# A nanobody against a Sulfuricurvum plasmid stabilization protein

A phenylalanine projecting from a helix marked the binding site on the target, a plasmid stabilization protein from an unclassified Sulfuricurvum. Around it lay nonpolar and charged helical residues, bordered by a strand. All structures and binding outcomes described here were computed, not measured.

Target sequence: MNFSVFWTDAAQNDLSTLVEHIYQESPQNARTIFHTIRERSESLNRFPERGRVVPELSDIGLFTYRELIIERWRLIYKIDAHRVFVTALFDSRQNMEDILFQRLIRR

Starting nanobody: QVQLQESGGGLVQAGGSLRVSCAASGRISSRYPMAWFRQAPGKEREFLAAMDMTGSAEYGDSVRGRFTISRDYAKNSVDLQLDGLRPEDTAVYYCAASKNPLYVSRPSNYDYWGQGTQVTVSS

Computed backbone of the complex, before any changes:
């Protein structure tokens, strides 16, 4: 069963910010990371349950969000029927609880 | 809401060149993939070129080396330079934009489309 993969506006903003930041230091690294992230998110069209449940969220009883680890970045997504929604993308050094709380709970 | 308008089509002799432009209304972020497709009568829409948010270009096999995609940030436009034109390049040329970074070469991944501009290449 193939899934449709969508990026929320917030996740698209995350990607743009990440890529623009890296581009200032190394255009080549920015292109490499962008294409890697795109490829990994596209792969969620098959077997999206393979991503682990986000541990910080499962610790507080939220099991609907999963992640892929891409180098030092975390791609956060949820599965709804035959759709995958990429909801966040952030550097693993960032305060995950603040970012996820503001986006996932505020909805 | 994004609206796209193509321009620059016309009649040209084989071996000639044209530049088609796609002007966007509203705010199109550089993060949106933008692409050019074409469709000849009786054929499916064909991918020509796309530019992703990093400024990297991808080209369809039939046009690689002849067509060049570029972005003009001052005019908020994406252009396609058509060189070495052949009669089989005759088609309506369409500009498209997507909010989704996936599958840049597939028409089904594009949310916004222009009305098209006709390019006719005479023998």
């Amino acid at each position: 069963m193939n899934f449709s993969v969508f990026w929320t506006d917030a996740a698209q903003n995350d990607l743009s910010t990440l890529v623009e930041h890296i581009y200032q230091e190394s255009p080549q690294n920015a292109r490499t990371i962008f294409h890697t992230i795109r490829e990994r998110s596209e792969s969620l069209n098959r077997f999206p349950e393979r991503g682990r449940v986000v541990p910080e969220l499962s610790d507080i009883g939220l099991f609907t969000y999963r992640e892929l680890i891409i180098e030092r970045w975390r791609l956060i997504y949820k599965i709804d029927a035959h759709r995958v929604f990429v909801t966040a993308l952030f550097d693993s050094r960032q305060n995950m609880e603040d970012i996820l709380f503001q986006r996932l709970i505020r909805r | 809401q994004v609206q796209l308008q193509e321009s620059g089509g016309g009649l040209v002799q084989a071996g000639g060149s044209l530049r088609v432009s796609c002007a966007a209304s509203g705010r199109i972020s550089s993060r949106y993939p933008m692409a050019w497709f074409r469709q000849a009568p009786g054929k499916e829409r064909e991918f020509l070129a796309a530019m992703d948010m990093t400024g990297s270009a991808e080209y369809g096999d039939s046009v690689r080396g002849r067509f060049t995609i570029s972005r003009d940030y001052a005019k908020n436009s994406v252009d396609l330079q058509l060189d070495g034109l052949r009669p089989e390049d005759t088609a309506v040329y369409y500009c498209a934009a997507s909010k989704n970074p996936l599958y840049v070469s597939r028409p089904s991944n594009y949310d916004y489309w222009g009305q098209g501009t006709q390019v006719t290449v005479s023998s």

Residues were numbered sequentially along each chain, without an antibody scheme. In the nanobody's second binding loop, CDR2, Asp52, Met53 and Thr54 gathered around that phenylalanine, target Phe34. CDR3 reached the strand at target Val5 and Trp7, while CDR1 touched target Ser16. Each design was made from the template, meaning the best design so far.

## CDR2 and CDR3 around the target's aromatic residues

The predicted effect on affinity of changing binder methionine 53 to tyrosine was detrimental. Met53 had nestled among target Leu15, Ser16, Val19 and Phe34, whereas the edited nanobody could not be placed reliably. A flexible, nonpolar chain probably suited this space better than a rigid ring with a polar tip.

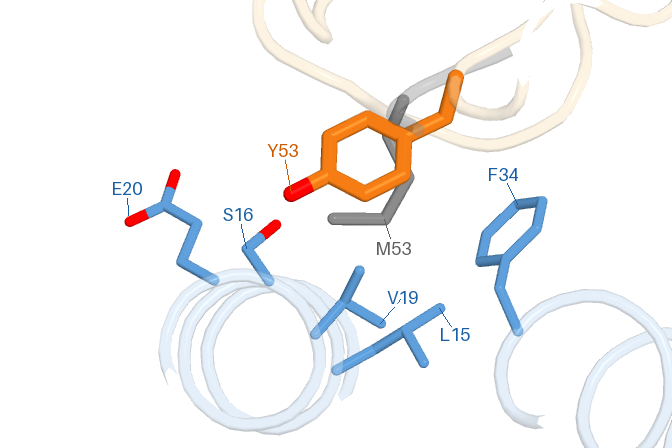
Methionine 53 to tyrosine, with the old side chain gray, the new one orange, and target residues including Leu15, Val19 and Phe34 blue. Each close-up shows one of several predicted models, with close polar atoms joined by dashes; the text goes by what most predictions agree on, which may be fewer bonds.

For asparagine 100 to phenylalanine, proline 101 to tyrosine and leucine 102 to histidine, the model returned impaired binding. Pro101 had rested on target Trp7 and Leu102 on target Val5 and Arg38, while Asn100 only grazed the surface. Three consecutive aromatic rings may have crowded the strand, though their placement was uncertain.

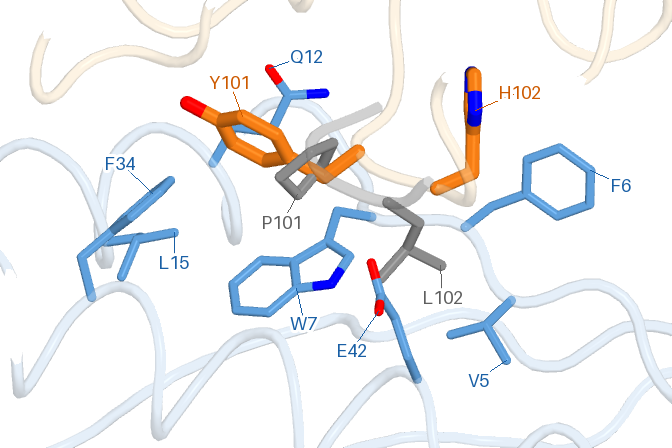
Proline 101 to tyrosine and leucine 102 to histidine, near target Val5 and Trp7.

With threonine 54 to tryptophan and tyrosine 103 to histidine, the complex was expected to be less stable. Thr54 had lain against target Arg31 and Phe34, and Tyr103 against target Glu42. No dependable arrangement replaced these contacts. Tryptophan may have been too bulky, but either edit could have been responsible.

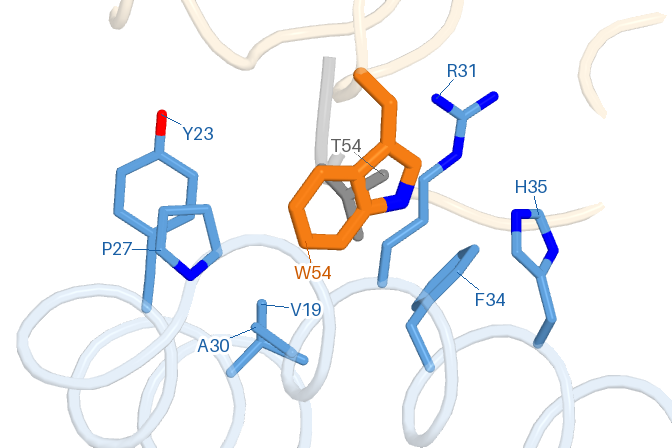
Threonine 54 to tryptophan, beside target Ala30, Arg31 and Phe34.

Changing aspartate 52 to serine and threonine 54 to tyrosine lowered predicted affinity. Both original residues had touched target Phe34, and Asp52 had hydrogen-bonded to target His35. The new geometry was unresolved, but serine might have fallen short of that partner while tyrosine demanded extra room.

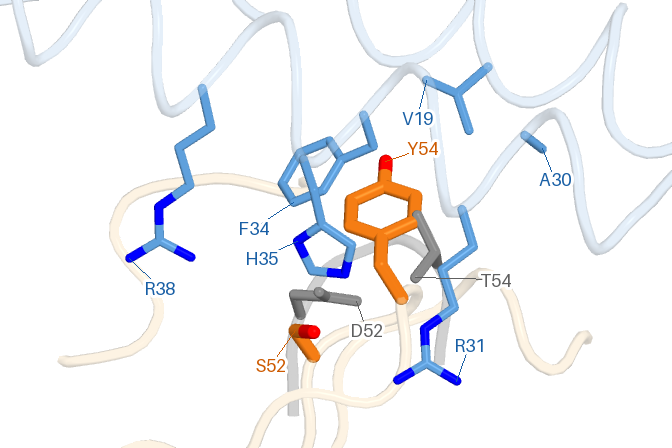
Aspartate 52 to serine and threonine 54 to tyrosine, with target Phe34 and His35.

Modelling methionine 53 to leucine with valine 104 to glutamine indicated impaired binding. Val104 had merely brushed target Arg38, whereas Met53 had occupied the patch around target Val19 and Phe34. The design found no convincing fit. As with tyrosine, leucine's shape may have suited the patch less well than an unbranched chain, although the glutamine could also have mattered.

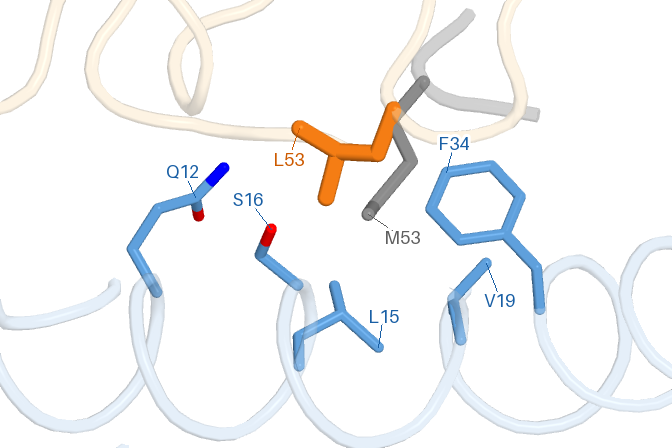
Methionine 53 to leucine, among target Leu15, Val19 and Phe34.

Given leucine 102 to glutamine alone, the complex was predicted to lose stability. Leucine had contacted target Val5 and Arg38, and with glutamine the binder's position became doubtful. Arginine has a hydrocarbon stem beneath its charged tip, so these two target residues plausibly offered a nonpolar surface that an amide matched poorly.

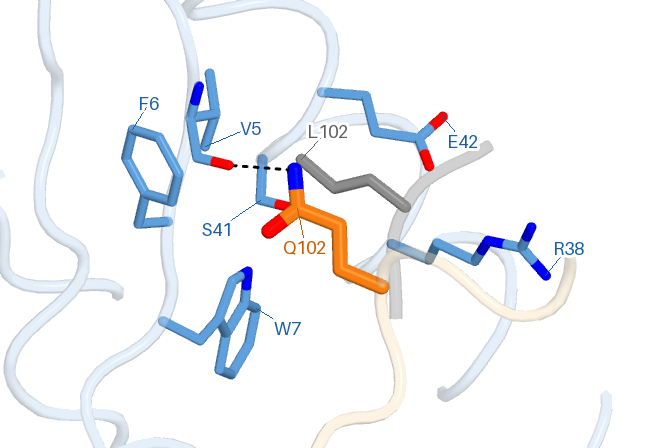
Leucine 102 to glutamine, with target Val5, Trp7 and Arg38.

The computed effect of threonine 54 to proline, leucine 102 to arginine and tyrosine 103 to lysine was detrimental. The old residues had spanned the site from target Arg31 to Glu42, and their replacements could not be located with confidence. Proline may have distorted CDR2, and arginine risked repulsion from target Arg38.

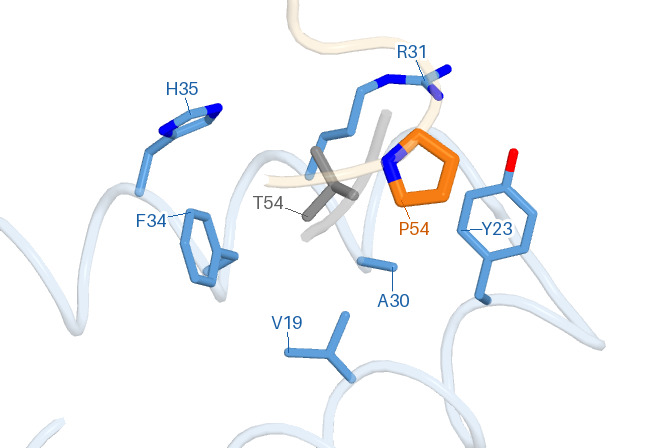
Threonine 54 to proline, overlaid on the template's pose beside target Arg31 and Phe34.

For threonine 54 to isoleucine, leucine 102 to asparagine and tyrosine 103 to phenylalanine, the prediction was weaker binding. Contacts with target Phe34, Val5 and Glu42 gave way to an uncertain arrangement. Asparagine repeated the exchange of Leu102 for an amide, making it a reasonable suspect without clearing the other edits.

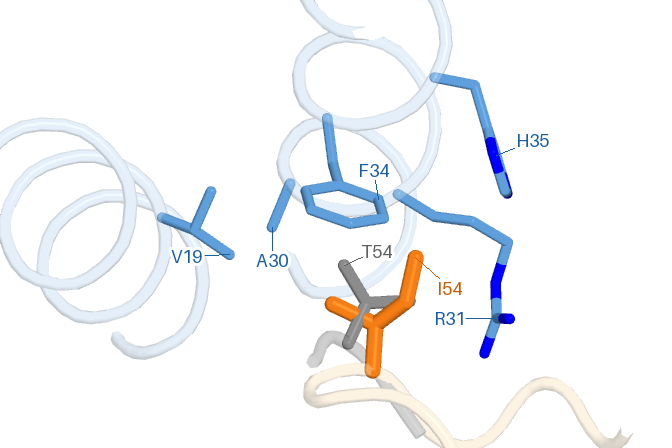
Threonine 54 to isoleucine, near target Ala30, Arg31 and Phe34.

With tyrosine 32 to phenylalanine, aspartate 52 to proline and tyrosine 103 to serine, the modelled complex was far less stable. Tyr32 had hardly reached target Gln12, so the other edits seemed likelier causes. Proline could not reproduce aspartate's hydrogen bond to target His35, and serine offered target Glu42 little surface. No trustworthy structure emerged to settle this.

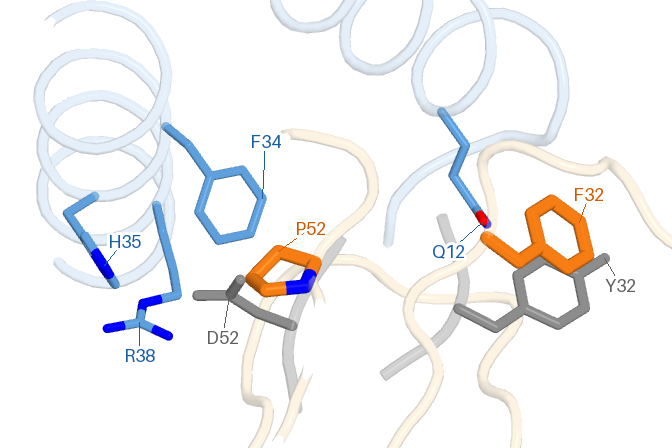
Tyrosine 32 to phenylalanine and aspartate 52 to proline, with target Gln12, Phe34 and His35.

Changing tyrosine 32 to histidine, aspartate 52 to asparagine and leucine 102 to tyrosine was detrimental to predicted affinity. The edits removed a negative charge near target His35 and put a large ring where leucine had met target Val5 and Arg38. Either might explain the poorly defined complex. The starting nanobody remained the template.

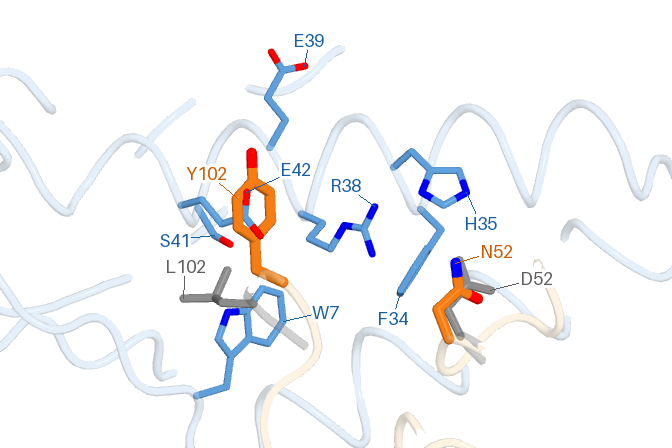
Aspartate 52 to asparagine and leucine 102 to tyrosine, overlaid on the template's pose near target His35 and Arg38.

## CDR1 and the loops along the helices

The model's verdict on serine 30 to glycine was improved binding. Neither residue held a lasting target contact, but binder Thr54 gained a backbone hydrogen bond to target Arg31. Glycine permits unusual backbone angles, so it may have helped indirectly by letting the loops settle. This design became the template.

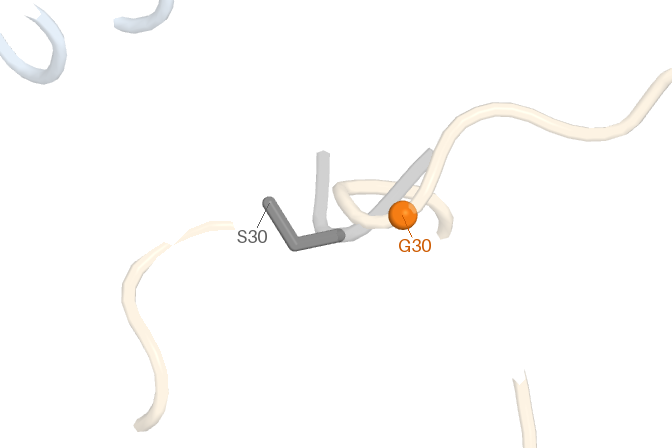
Serine 30 to glycine, with the earlier binder overlaid on the edited design's pose.

With arginine 27 to asparagine, threonine 54 to valine and lysine 99 to glutamine, the complex was expected to be more stable. Positions 27 and 99 had no persistent partner in either the template or this design. Val54 still leaned on target Arg31 and Phe34 without the backbone hydrogen bond, while binder Tyr103 gained a hydrogen bond to the backbone of target Val5.

Valine has a methyl where threonine has a hydroxyl, and may have suited the target's phenyl ring without the added bulk of earlier replacements. Its contribution was not isolated, and all three edits were carried forward.

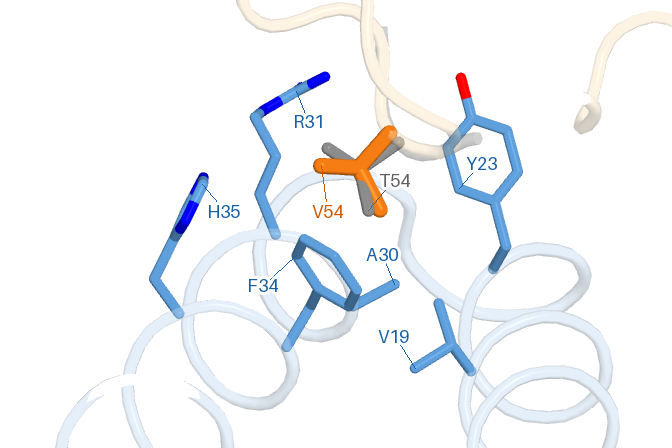
Threonine 54 to valine, beside target Ala30, Arg31 and Phe34.

The predicted effect of serine 29 to phenylalanine with serine 108 to glutamate was detrimental. Neither position engaged the target consistently before or after, so the contacts did not explain the result. The template was unchanged.

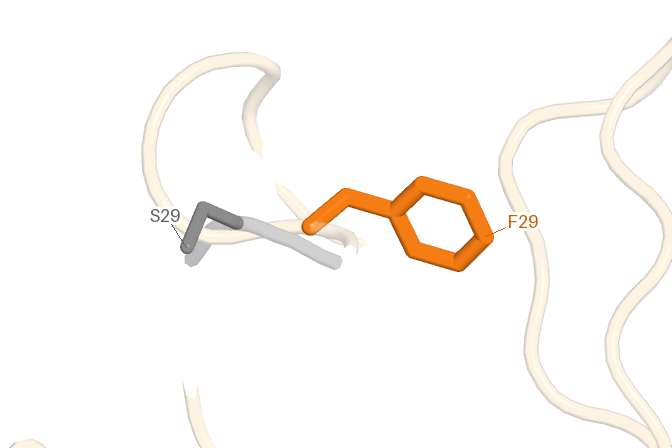
Serine 29 to phenylalanine, with no target residue close enough to draw.

For serine 29 to phenylalanine with proline 33 to alanine, the model gave improved binding. The nanobody shifted, and Phe29 met target Tyr23 where serine had lacked a partner. Binder Asn27 hydrogen-bonded to target Glu20, Gly30 bonded to the same residue backbone to backbone, and binder Arg31 gained a backbone hydrogen bond to target Ser16. In exchange, binder Met53, Pro101 and Leu102 lost contact with target Ser16, Gln12 and Leu15, respectively.

Position 33 stayed clear of any regular contact. Because Phe29 had found no partner in the preceding design, removing the proline may have freed CDR1 to approach the helix. Both edits entered the template.

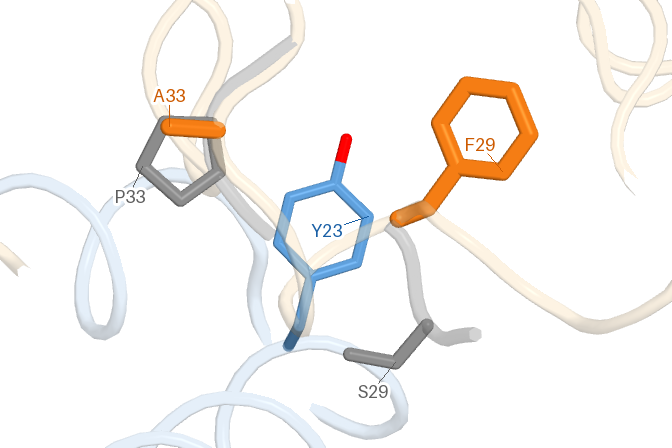
Serine 29 to phenylalanine and proline 33 to alanine, with target Tyr23 and the earlier binder overlaid on the new pose.

Given aspartate 52 to histidine and asparagine 100 to serine, the modelled complex was about as stable as before. His52 stayed against target Phe34, but a hydrogen bond to target Arg38 replaced aspartate's salt bridge there and its bond to target His35. Ser100 only skimmed target Gln12, which Asn100 had held through packing and a backbone hydrogen bond. The recently gained CDR1 hydrogen bonds disappeared, perhaps offset by binder Met53 and Pro101 closing onto target Ser16, and Pro101 onto target Gln12. Neither edit was kept.

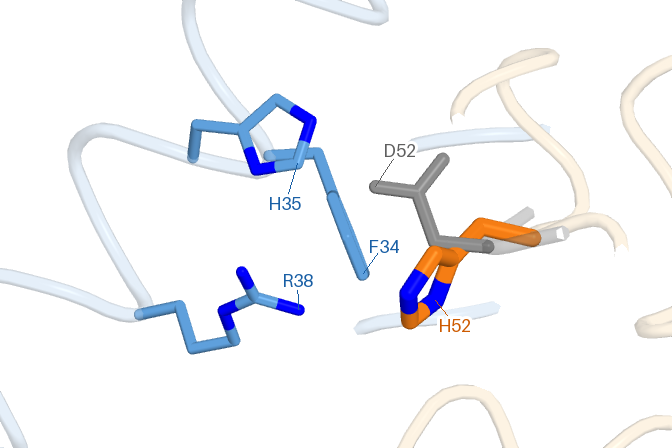
Aspartate 52 to histidine, with target Phe34, His35 and Arg38.

Changing binder asparagine 27 to leucine, arginine 31 to histidine and glycine 55 to serine was severely detrimental to predicted affinity. Binder Asn27 and Arg31 had both engaged target Glu20, while Gly55 lay at the fringe of target Arg31. The edited binder had no reliable placement. Leucine's side chain cannot hydrogen-bond and histidine is usually neutral, so the glutamate probably lost suitable partners.

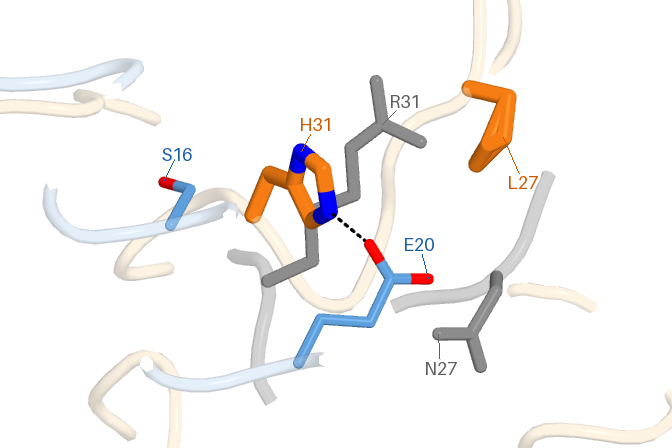
Asparagine 27 to leucine and arginine 31 to histidine, near target Ser16 and Glu20.

## The flanks of CDR3

Modelling serine 98 to threonine with aspartate 111 to glutamate indicated impaired binding. Both positions lost their faint contact with target Gln12. Further away, binder Asn27 and Gly30 lost their hydrogen bonds to target Glu20, and Gln99 parted from target Ser16. These slightly larger side chains may have nudged the loops out of alignment, and neither was retained.

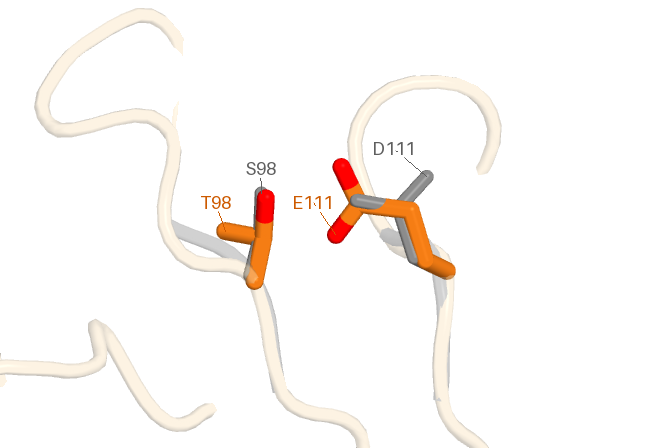
Serine 98 to threonine and aspartate 111 to glutamate, with the earlier binder overlaid on the edited design's pose.

With valine 104 to leucine and serine 108 to glutamate, the complex was predicted to be more stable. Neither position made sustained target contact in either design, leaving the gain unexplained. Glu108 had also appeared in an unfavorable pair, and neither edit could be credited alone. Both were kept.

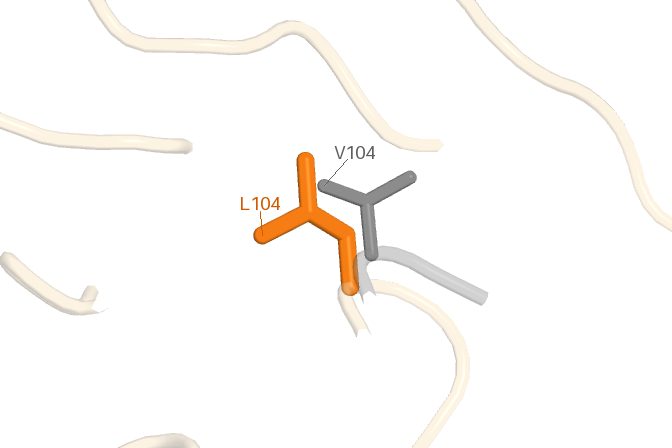
Valine 104 to leucine, with no target residue close enough to draw.

## The assembled interface

That design was the best overall, with a confidently modelled interface and far better predicted binding than the start. Its new residues were Asn27, Phe29, Gly30, Ala33, Val54, Gln99, Leu104 and Glu108.

Final nanobody: QVQLQESGGGLVQAGGSLRVSCAASGNIFGRYAMAWFRQAPGKEREFLAAMDMVGSAEYGDSVRGRFTISRDYAKNSVDLQLDGLRPEDTAVYYCAASQNPLYLSRPENYDYWGQGTQVTVSS

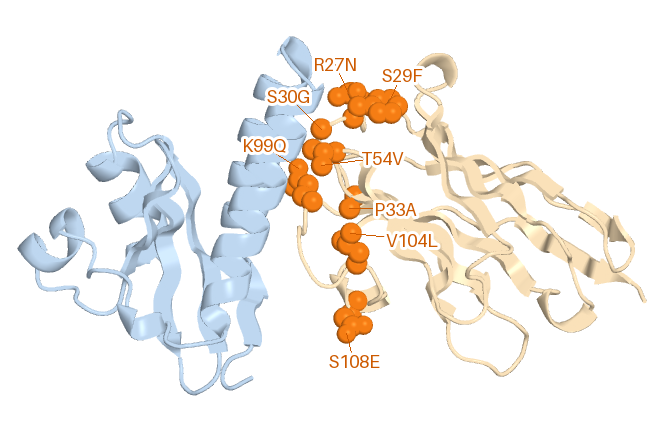
The final complex, with the target pale blue, the binder pale orange and side chains that differed from the start as orange spheres.

The predictions favored a closely fitted nonpolar center: flexible Met53 against target Val19 and Phe34, compact Val54 beside that same ring, Pro101 on target Trp7, and Leu102 against target Val5 and Arg38. Around it they favored polar partners, with Tyr103 bonding to the backbone of target Val5, and Gln99 and Asn100 engaging target Ser16 and Gln12. Asp52 complemented target His35 and Arg38, although histidine was tolerated there in one pair of edits.

In CDR1, the favored arrangement put an aromatic residue at 29 against target Tyr23 and offered target Glu20 a hydrogen bond from Asn27 and a salt bridge from binder Arg31, with small residues at 30 and 33. The clearest things to avoid were tyrosine at 53 and glutamine at 102, each tested alone. Combined edits argued more tentatively against large rings at 54, other replacements at 53, 102 or 103, added bulk at 98 and 111, and removing the polar partners of target Glu20.